A helical surface crowded with charges poses an awkward chemical problem: a binder has to cover its few greasy patches without stranding a charged group away from water. The site here, on a DUF4890 domain-containing protein from Flavobacteriaceae, is such a surface, and the binder is a nanobody.

The target sequence is MKKLIFVIIICLSTTIQAQTDKNAQNVADKMTEVMDLSDTQSKKVFEMLSERNKERRELKAKYGSDKEGFKVEAKKVEQQFNKNLRNFVGNEKMKMWAKYRNELKVK

The starting nanobody is DVQLQASGGGSVQAGGSLRLSCVASQNISQYNPLGWYRQVPGSQRERVALIVLGVTFYAGSVEGRFTISRDNAKNSIYLQMNNLKPEDSAVYYCRALVGRPYWGQGTQVTVSS

Here is the predicted structure of the unmutated complex.
């Protein structure tokens, strides 16, 4: 069930991948700006974020109201995502992204 | 469409300072990335500095010597360049990303030893 992307997917119209994760697209766009990513890198990062979001949805469904079980497993998903992202974009670009996020958190 | 007007380039001896300015034709949101790029003949344009939401980023070769800033009241961004080196010689371009990229015309910086 594609809960929240029902109408906008019809506008994209062309493939089974046409189910656009809006959160993943927004985050990928920001990462592209901050880390100075190429179009090819931006597309791959969007795919990685979309997969992370899919894994988190599956965990939410599996654990239901078990908040602590979800938190433990979601942390593992985030750790693996960050590892894969670092391997893909490199340590220098990951530092740029970390700086951006950390400075926004202070506010 | 956004028009960007860059100025402040010139010739300076190594160790000197210059301040580049870029005036936008309209107000640009702090959410829109603003940056300075440079290009030497025969090379690709490289990002020198970026500012977005008050967070700044610099190329490693200029870190500690260059400072990007913005003045919203004047629709302007700046690049303060201190302790200039001959390798900083280039045409400098300002860039604003407002839906799509907009570029200034460039201003020449020449640093002699």
């Amino acid at each position: 069930m594609k809960k929240l992307i029902f109408v906008i997917i019809i506008c994209l119209s062309t493939t089974i991948q046409a189910q656009t994760d809006k959160n993943a697209q927004n985050v990928a766009d920001k990462m592209t700006e901050v880390m100075d990513l190429s179009d090819t890198q931006s597309k791959k990062v969007f795919e990685m974020l979309s997969e992370r979001n899919k894994e988190r949805r599956e965990l939410k469904a599996k654990y239901g109201s078990d908040k602590e079980g979800f938190k433990v497993e979601a942390k593992k998903v985030e750790q693996q995502f960050n590892k894969n992202l670092r391997n893909f974009v490199g340590n220098e670009k990951m530092k740029m992204w970390a700086k951006y996020r950390n400075e926004l958190k202070v506010k | 469409d956004v028009q960007l007007q860059a100025s402040g380039g010139g010739s300076v001896q190594a160790g000197g300072s210059l301040r580049l300015s870029c005036v936008a034709s309209q107000n640009i949101s702090q959410y829109n990335p603003l940056g300075w790029y440079r290009q030497v003949p025969g090379s690709q344009r490289e990002r020198v500095a970026l500012i977005v939401l008050g967070v700044t980023f610099y190329a490693g070769s200029v870190e500690g010597r260059f400072t990007i800033s913005r003045d919203n009241a004047k629709n302007s961004i700046y690049l303060q360049m201190n302790n200039l080196k001959p390798e900083d010689s280039a045409v400098y371009y300002c860039r604003a990303l407002v839906g799509r990229p907009y570029w200034g015309q460039g201003t020449q910086v020449t640093v002699s030893s």

Every structure and binding outcome below comes from computation, not measurement. Residues are numbered sequentially along each chain, without an antibody numbering scheme. Each variant is built on and compared with the baseline, the best design so far.

## F57E + L97V

F57E + L97V brings a large loss in predicted binding. In the baseline, the binder's Phe57 in CDR2 rests against target Val34, Met96, Lys99 and Tyr100, while its Leu97 in CDR3 meets target Glu33. The variant finds no reliable placement. Putting a charge into a largely nonpolar patch is a plausible cause, though the shorter valine may contribute.

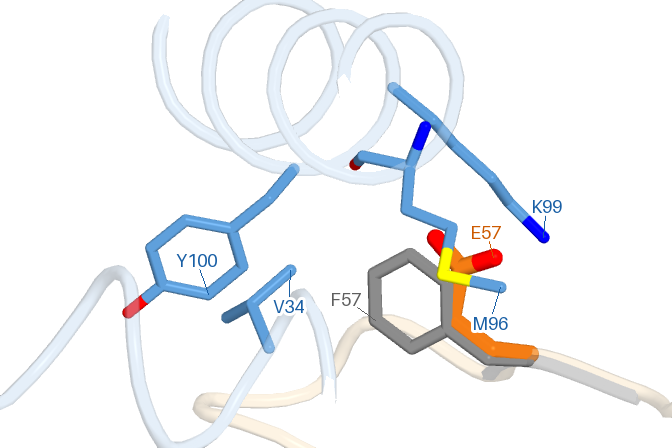
F57E near target Val34, Met96, Lys99 and Tyr100, with the variant laid onto the earlier design's pose (old side chain gray, new orange, target blue). Dashes in these pictures mark polar contacts in a single prediction; only those that persist from model to model count as bonds in the text.

## L50Q + T56E

Grafting L50Q + T56E onto the baseline greatly loosens its modelled grip. In CDR2, Leu50 only grazes target Glu33 and Val34, and Thr56 hydrogen-bonds through the backbone to target Lys99. A glutamate near that lysine sounds attractive, but no dependable pose emerges to show any pairing.

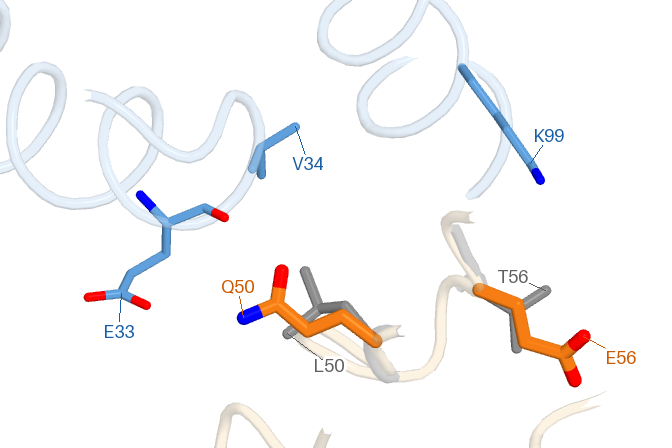
L50Q and T56E beside target Glu33, Val34 and Lys99.

## T56E + F57W

T56E + F57W gives a severely compromised predicted affinity, and the binding geometry becomes uncertain. Tryptophan keeps the binder's position 57 aromatic, but may be too large for the space by target Val34 and Met96. T56E also appears in the previous variant, so it could share the blame.

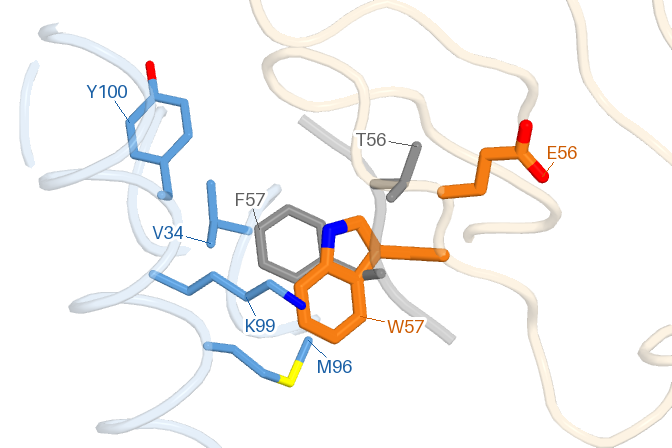
T56E and F57W with target Val34, Met96, Lys99 and Tyr100.

## L50F + T56S

For L50F + T56S, computed affinity falls. The binder gains a ring where Leu50 brushes target Glu33 and Val34, and loses a methyl group from the residue bonded to target Lys99. Without a trustworthy pose, the contacts cannot say which matters.

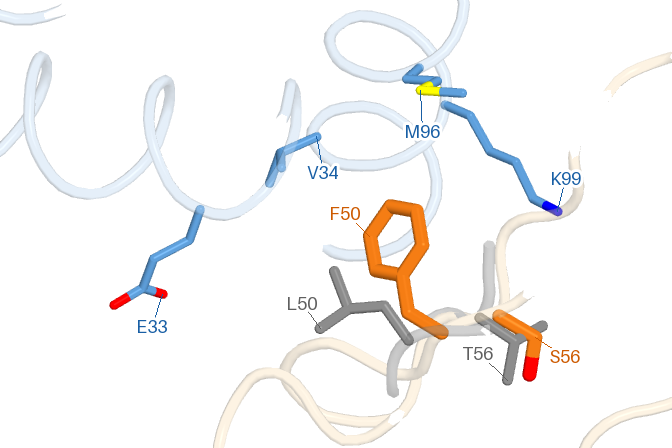
L50F and T56S near target Glu33, Val34, Met96 and Lys99.

## P33N + T56Y

P33N + T56Y is predicted to be a weaker binder. In CDR1, Asn33 keeps the proline's contact with target Glu33 and adds a hydrogen bond to its backbone, while binder Tyr56 retains the backbone bond to target Lys99. However, the pose shifts, and framework Arg47 lets go of the target backbone at Glu33 and Val34. The new bond seems a poor trade for that anchor.

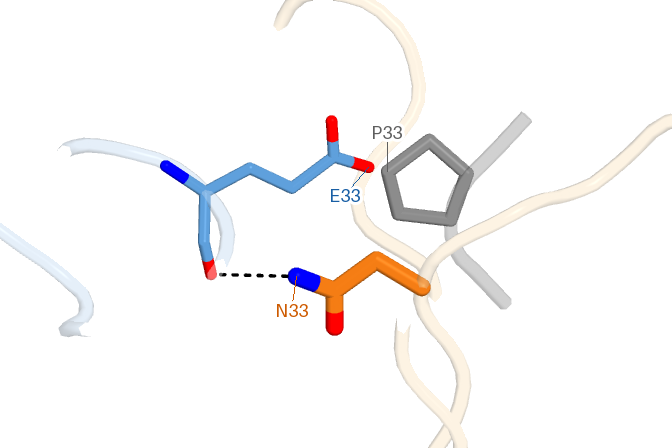
P33N beside target Glu33.

## L53F + F57I

The computed effect of L53F + F57I is strongly unfavorable. The binder's Leu53 in CDR2, which leans on target Leu104, grows a ring, while Phe57 loses its own over the patch around target Met96. No convincing pose remains. Both replacements are hydrophobic, suggesting that shape matters as well as greasiness.

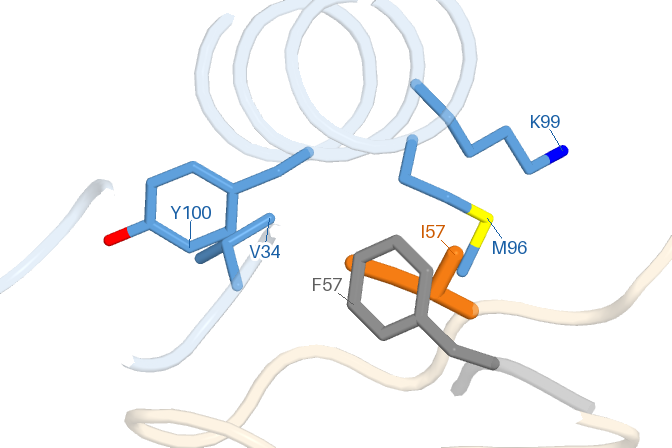
F57I with target Val34, Met96, Lys99 and Tyr100.

## Y31F + L50Y

Y31F + L50Y yields a loss in predicted binding. Binder Tyr31 in CDR1, which skims target Lys30, gives up its hydroxyl, and Leu50 grows bulkier beside target Glu33 and Val34. The old contacts are faint and the new pose is unresolved, so they leave the loss unexplained.

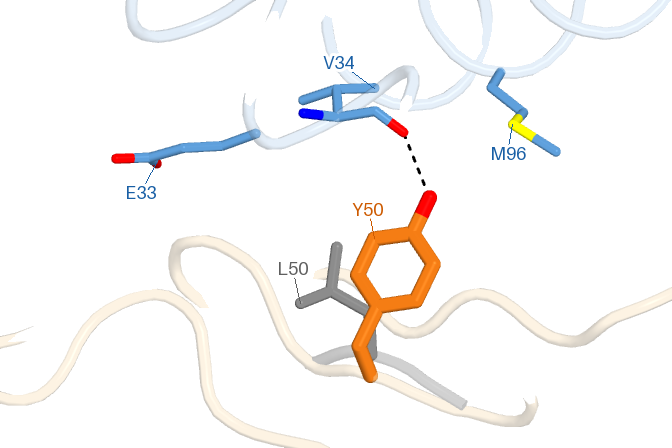
L50Y near target Glu33, Val34 and Met96.

## V55I + G99S

Adding V55I + G99S improves the modelled grip, and this variant becomes the baseline. In CDR2, Ile55 lies against target Lys99, Tyr100 and Glu103, just as valine does. Ser99 in CDR3, like the glycine, makes no lasting contact, and binder Leu53 loses touch with target Leu104. Isoleucine's extra carbon may fill space better, but the contacts do not explain the gain or single out either edit.

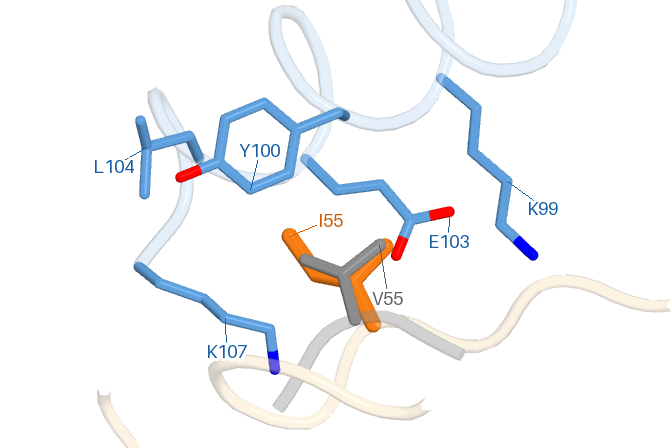
V55I among target Lys99, Tyr100, Glu103, Leu104 and Lys107.

## Y58S + R95Y

With Y58S + R95Y, predicted affinity is badly compromised and no clear pose survives. Tyr58 in CDR2 only brushes target Met96, but Arg95 in CDR3 forms a salt bridge with target Glu33. Tyrosine cannot supply that positive charge, which makes R95Y the likelier culprit.

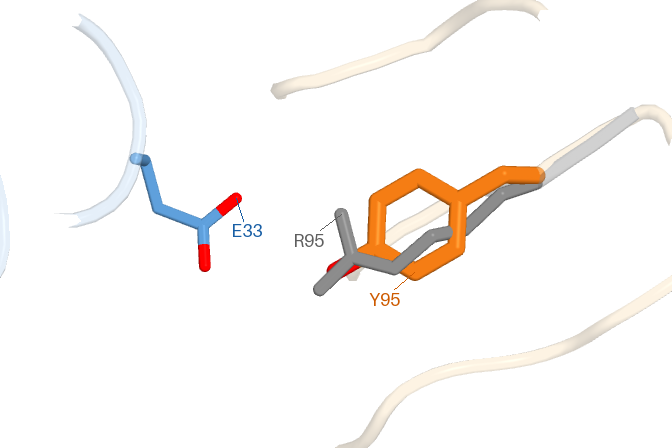
R95Y by target Glu33, with the variant laid onto the earlier design's pose.

## Q30E + G54D

For Q30E + G54D, computed affinity rises, and both edits join the baseline. Neither Gln30 in CDR1 nor Gly54 in CDR2 holds a steady contact, whereas both new acids form salt bridges with target Lys107. Binder Tyr31 also gains a backbone hydrogen bond to target Lys30 and packs against target Leu104, while binder Pro33 reaches that same Lys30.

There are costs. Binder Asp54 sits near the like charge of target Glu103, Thr56 loses its bond to target Lys99, and Phe57 leaves target Tyr100. The new contacts apparently outweigh them.

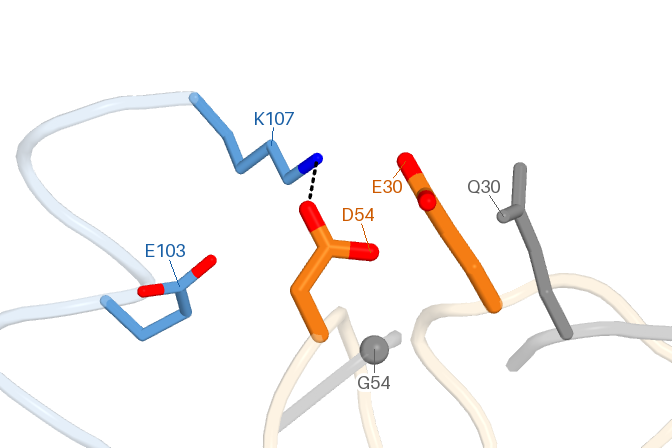
Q30E and G54D with target Glu103 and Lys107.

## F57A + R95K

F57A + R95K is a far weaker binder in the prediction. Binder Lys95 preserves the salt bridge to target Glu33, but Ala57 hardly reaches target Met96, where phenylalanine covers both Met96 and Lys99. Binder Tyr31 and Arg47 each give up a backbone hydrogen bond too. Lost packing is the natural suspect, although lysine may be an imperfect substitute for arginine.

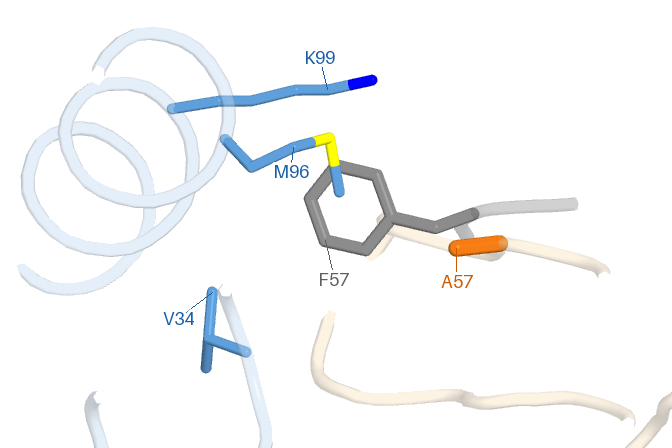
F57A near target Val34, Met96 and Lys99.

## I55L + L97I

The modelled effect of I55L + L97I is sharply unfavorable. Binder Leu55 keeps isoleucine's partners, but Ile97 touches only target Glu33, where leucine also reaches Asp29 and Lys30. Binder Tyr31 loses its bond to target Lys30, and Phe57 slips off target Lys99, despite new contacts elsewhere. Both edits merely move a branch point, so the fit appears sensitive to shape.

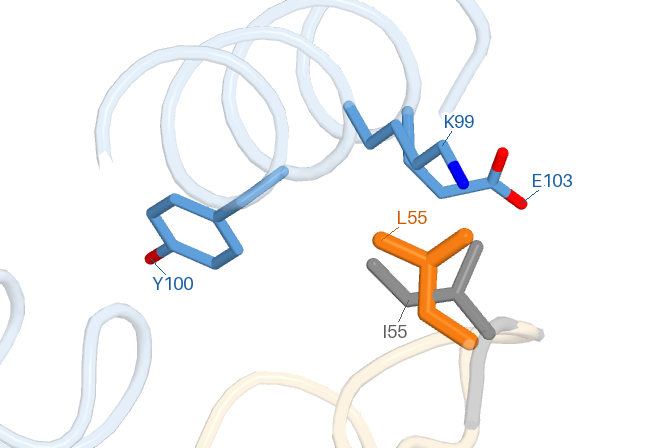
I55L against target Lys99, Tyr100 and Glu103.

## D54S + I55V

D54S + I55V comes out about level in predicted binding, and the baseline stays. Binder Ser54 gives up the salt bridge to target Lys107, but replaces repulsion from target Glu103 with a hydrogen bond. Binder Val55 keeps target Lys99 and Glu103 while losing Tyr100. These changes may offset one another, and neither aspartate nor isoleucine looks indispensable.

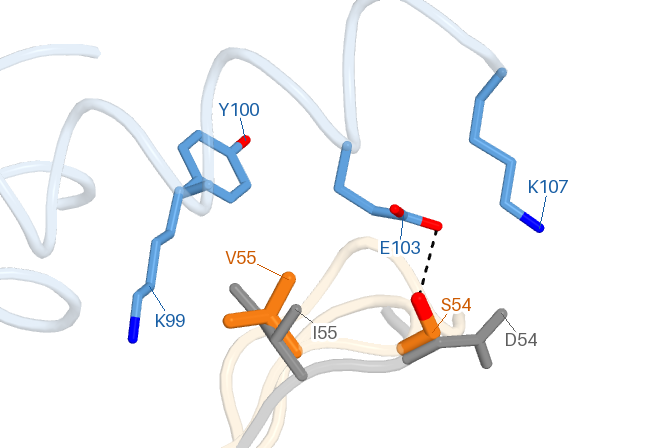
D54S and I55V with target Lys99, Tyr100, Glu103 and Lys107.

## L53A + I55F

Introducing L53A + I55F greatly loosens the computed grip. In this baseline, binder Leu53 spans target Tyr100, Glu103, Leu104 and Lys107, and alanine reaches only Glu103. Binder Phe55, though larger than isoleucine, retains only target Lys99. Alanine is probably too short, and the rigid ring seems unable to follow the helix surface.

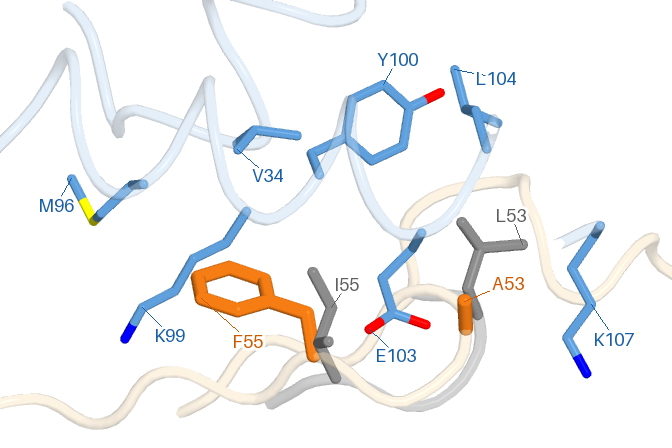
L53A and I55F beside target Val34, Met96, Lys99, Tyr100, Glu103, Leu104 and Lys107.

## V52E + R95K

V52E + R95K severely compromises predicted affinity and leaves the pose undetermined. Val52 in CDR2 sits against target Tyr100, where a carboxylate would probably be costly to bury. Lysine at binder position 95 can still pair with target Glu33, as seen earlier, but both variants carrying it fare poorly.

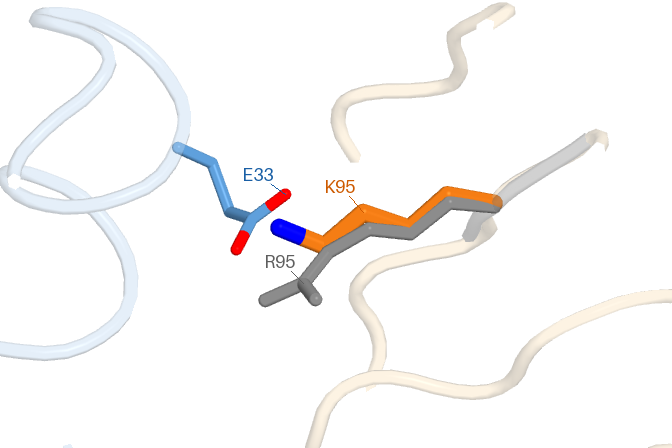
R95K near target Glu33, with the variant laid onto the earlier design's pose.

## P33N + L50G

For P33N + L50G, modelled affinity drops. Binder Asn33 only skims target Glu33, where proline packs against Lys30 and Glu33, and Gly50 loses leucine's light contact. The pose shifts, bringing binder Tyr37 to target Asp36 but separating binder Glu30 from target Lys107. Both P33N variants shift, hinting that proline's rigidity helps seat CDR1.

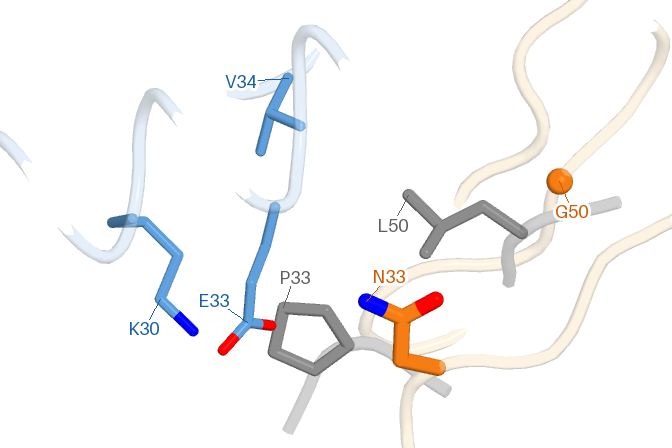
P33N and L50G with target Lys30, Glu33 and Val34.

## L53R + S99W

L53R + S99W is expected to bind more weakly. Binder Arg53 forms a salt bridge with target Glu103 but abandons Tyr100, Leu104 and Lys107. Binder Trp99, like serine, has no stable contact. An exposed ion pair probably cannot repay the loss of broad nonpolar packing.

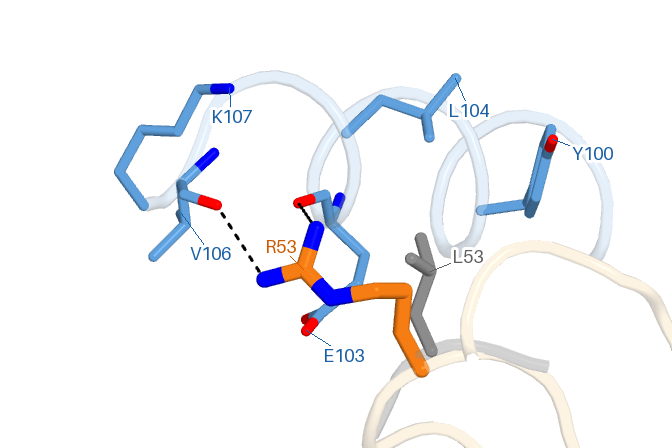
L53R among target Tyr100, Glu103, Leu104, Val106 and Lys107.

## What this target wants

The best design carries Q30E + G54D + V55I + G99S. It has a confidently modelled interface and is predicted to bind far better than the start.

Its sequence is DVQLQASGGGSVQAGGSLRLSCVASQNISEYNPLGWYRQVPGSQRERVALIVLDITFYAGSVEGRFTISRDNAKNSIYLQMNNLKPEDSAVYYCRALVSRPYWGQGTQVTVSS

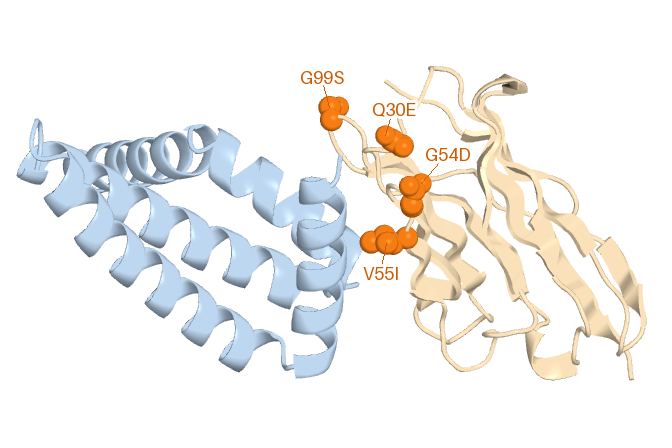
The final complex, with the target pale blue, the binder pale orange and side chains that differ from the start as orange spheres.

The predictions favor a closely fitted nonpolar CDR2. Binder Val52, Leu53 and Ile55 cover the target helix from Lys99 onward, and Phe57 lies over target Met96 and Lys99. On the other helix, binder Pro33 and Leu97 pack around target Lys30 and Glu33. Much of this packing is against charged residues, whose carbon stems offer useful surface.

They also favor well-placed polar partners: binder Arg95 for target Glu33, Arg47 for the target backbone at Glu33 and Val34, Tyr31 bonded through the backbone to target Lys30, and an acid at binder position 30 for target Lys107. Binder position 54 accepts aspartate, or serine when paired with Val55.

Because the edits come in pairs, warnings about single positions are inferences. Still, the predictions argue against charges at binder positions 52, 53 and 57, rings at 53 and 55, resizing Phe57, and replacing Pro33, Leu50 or Arg95. Above all, they disfavor buying a new polar contact at the cost of existing packing or backbone bonds.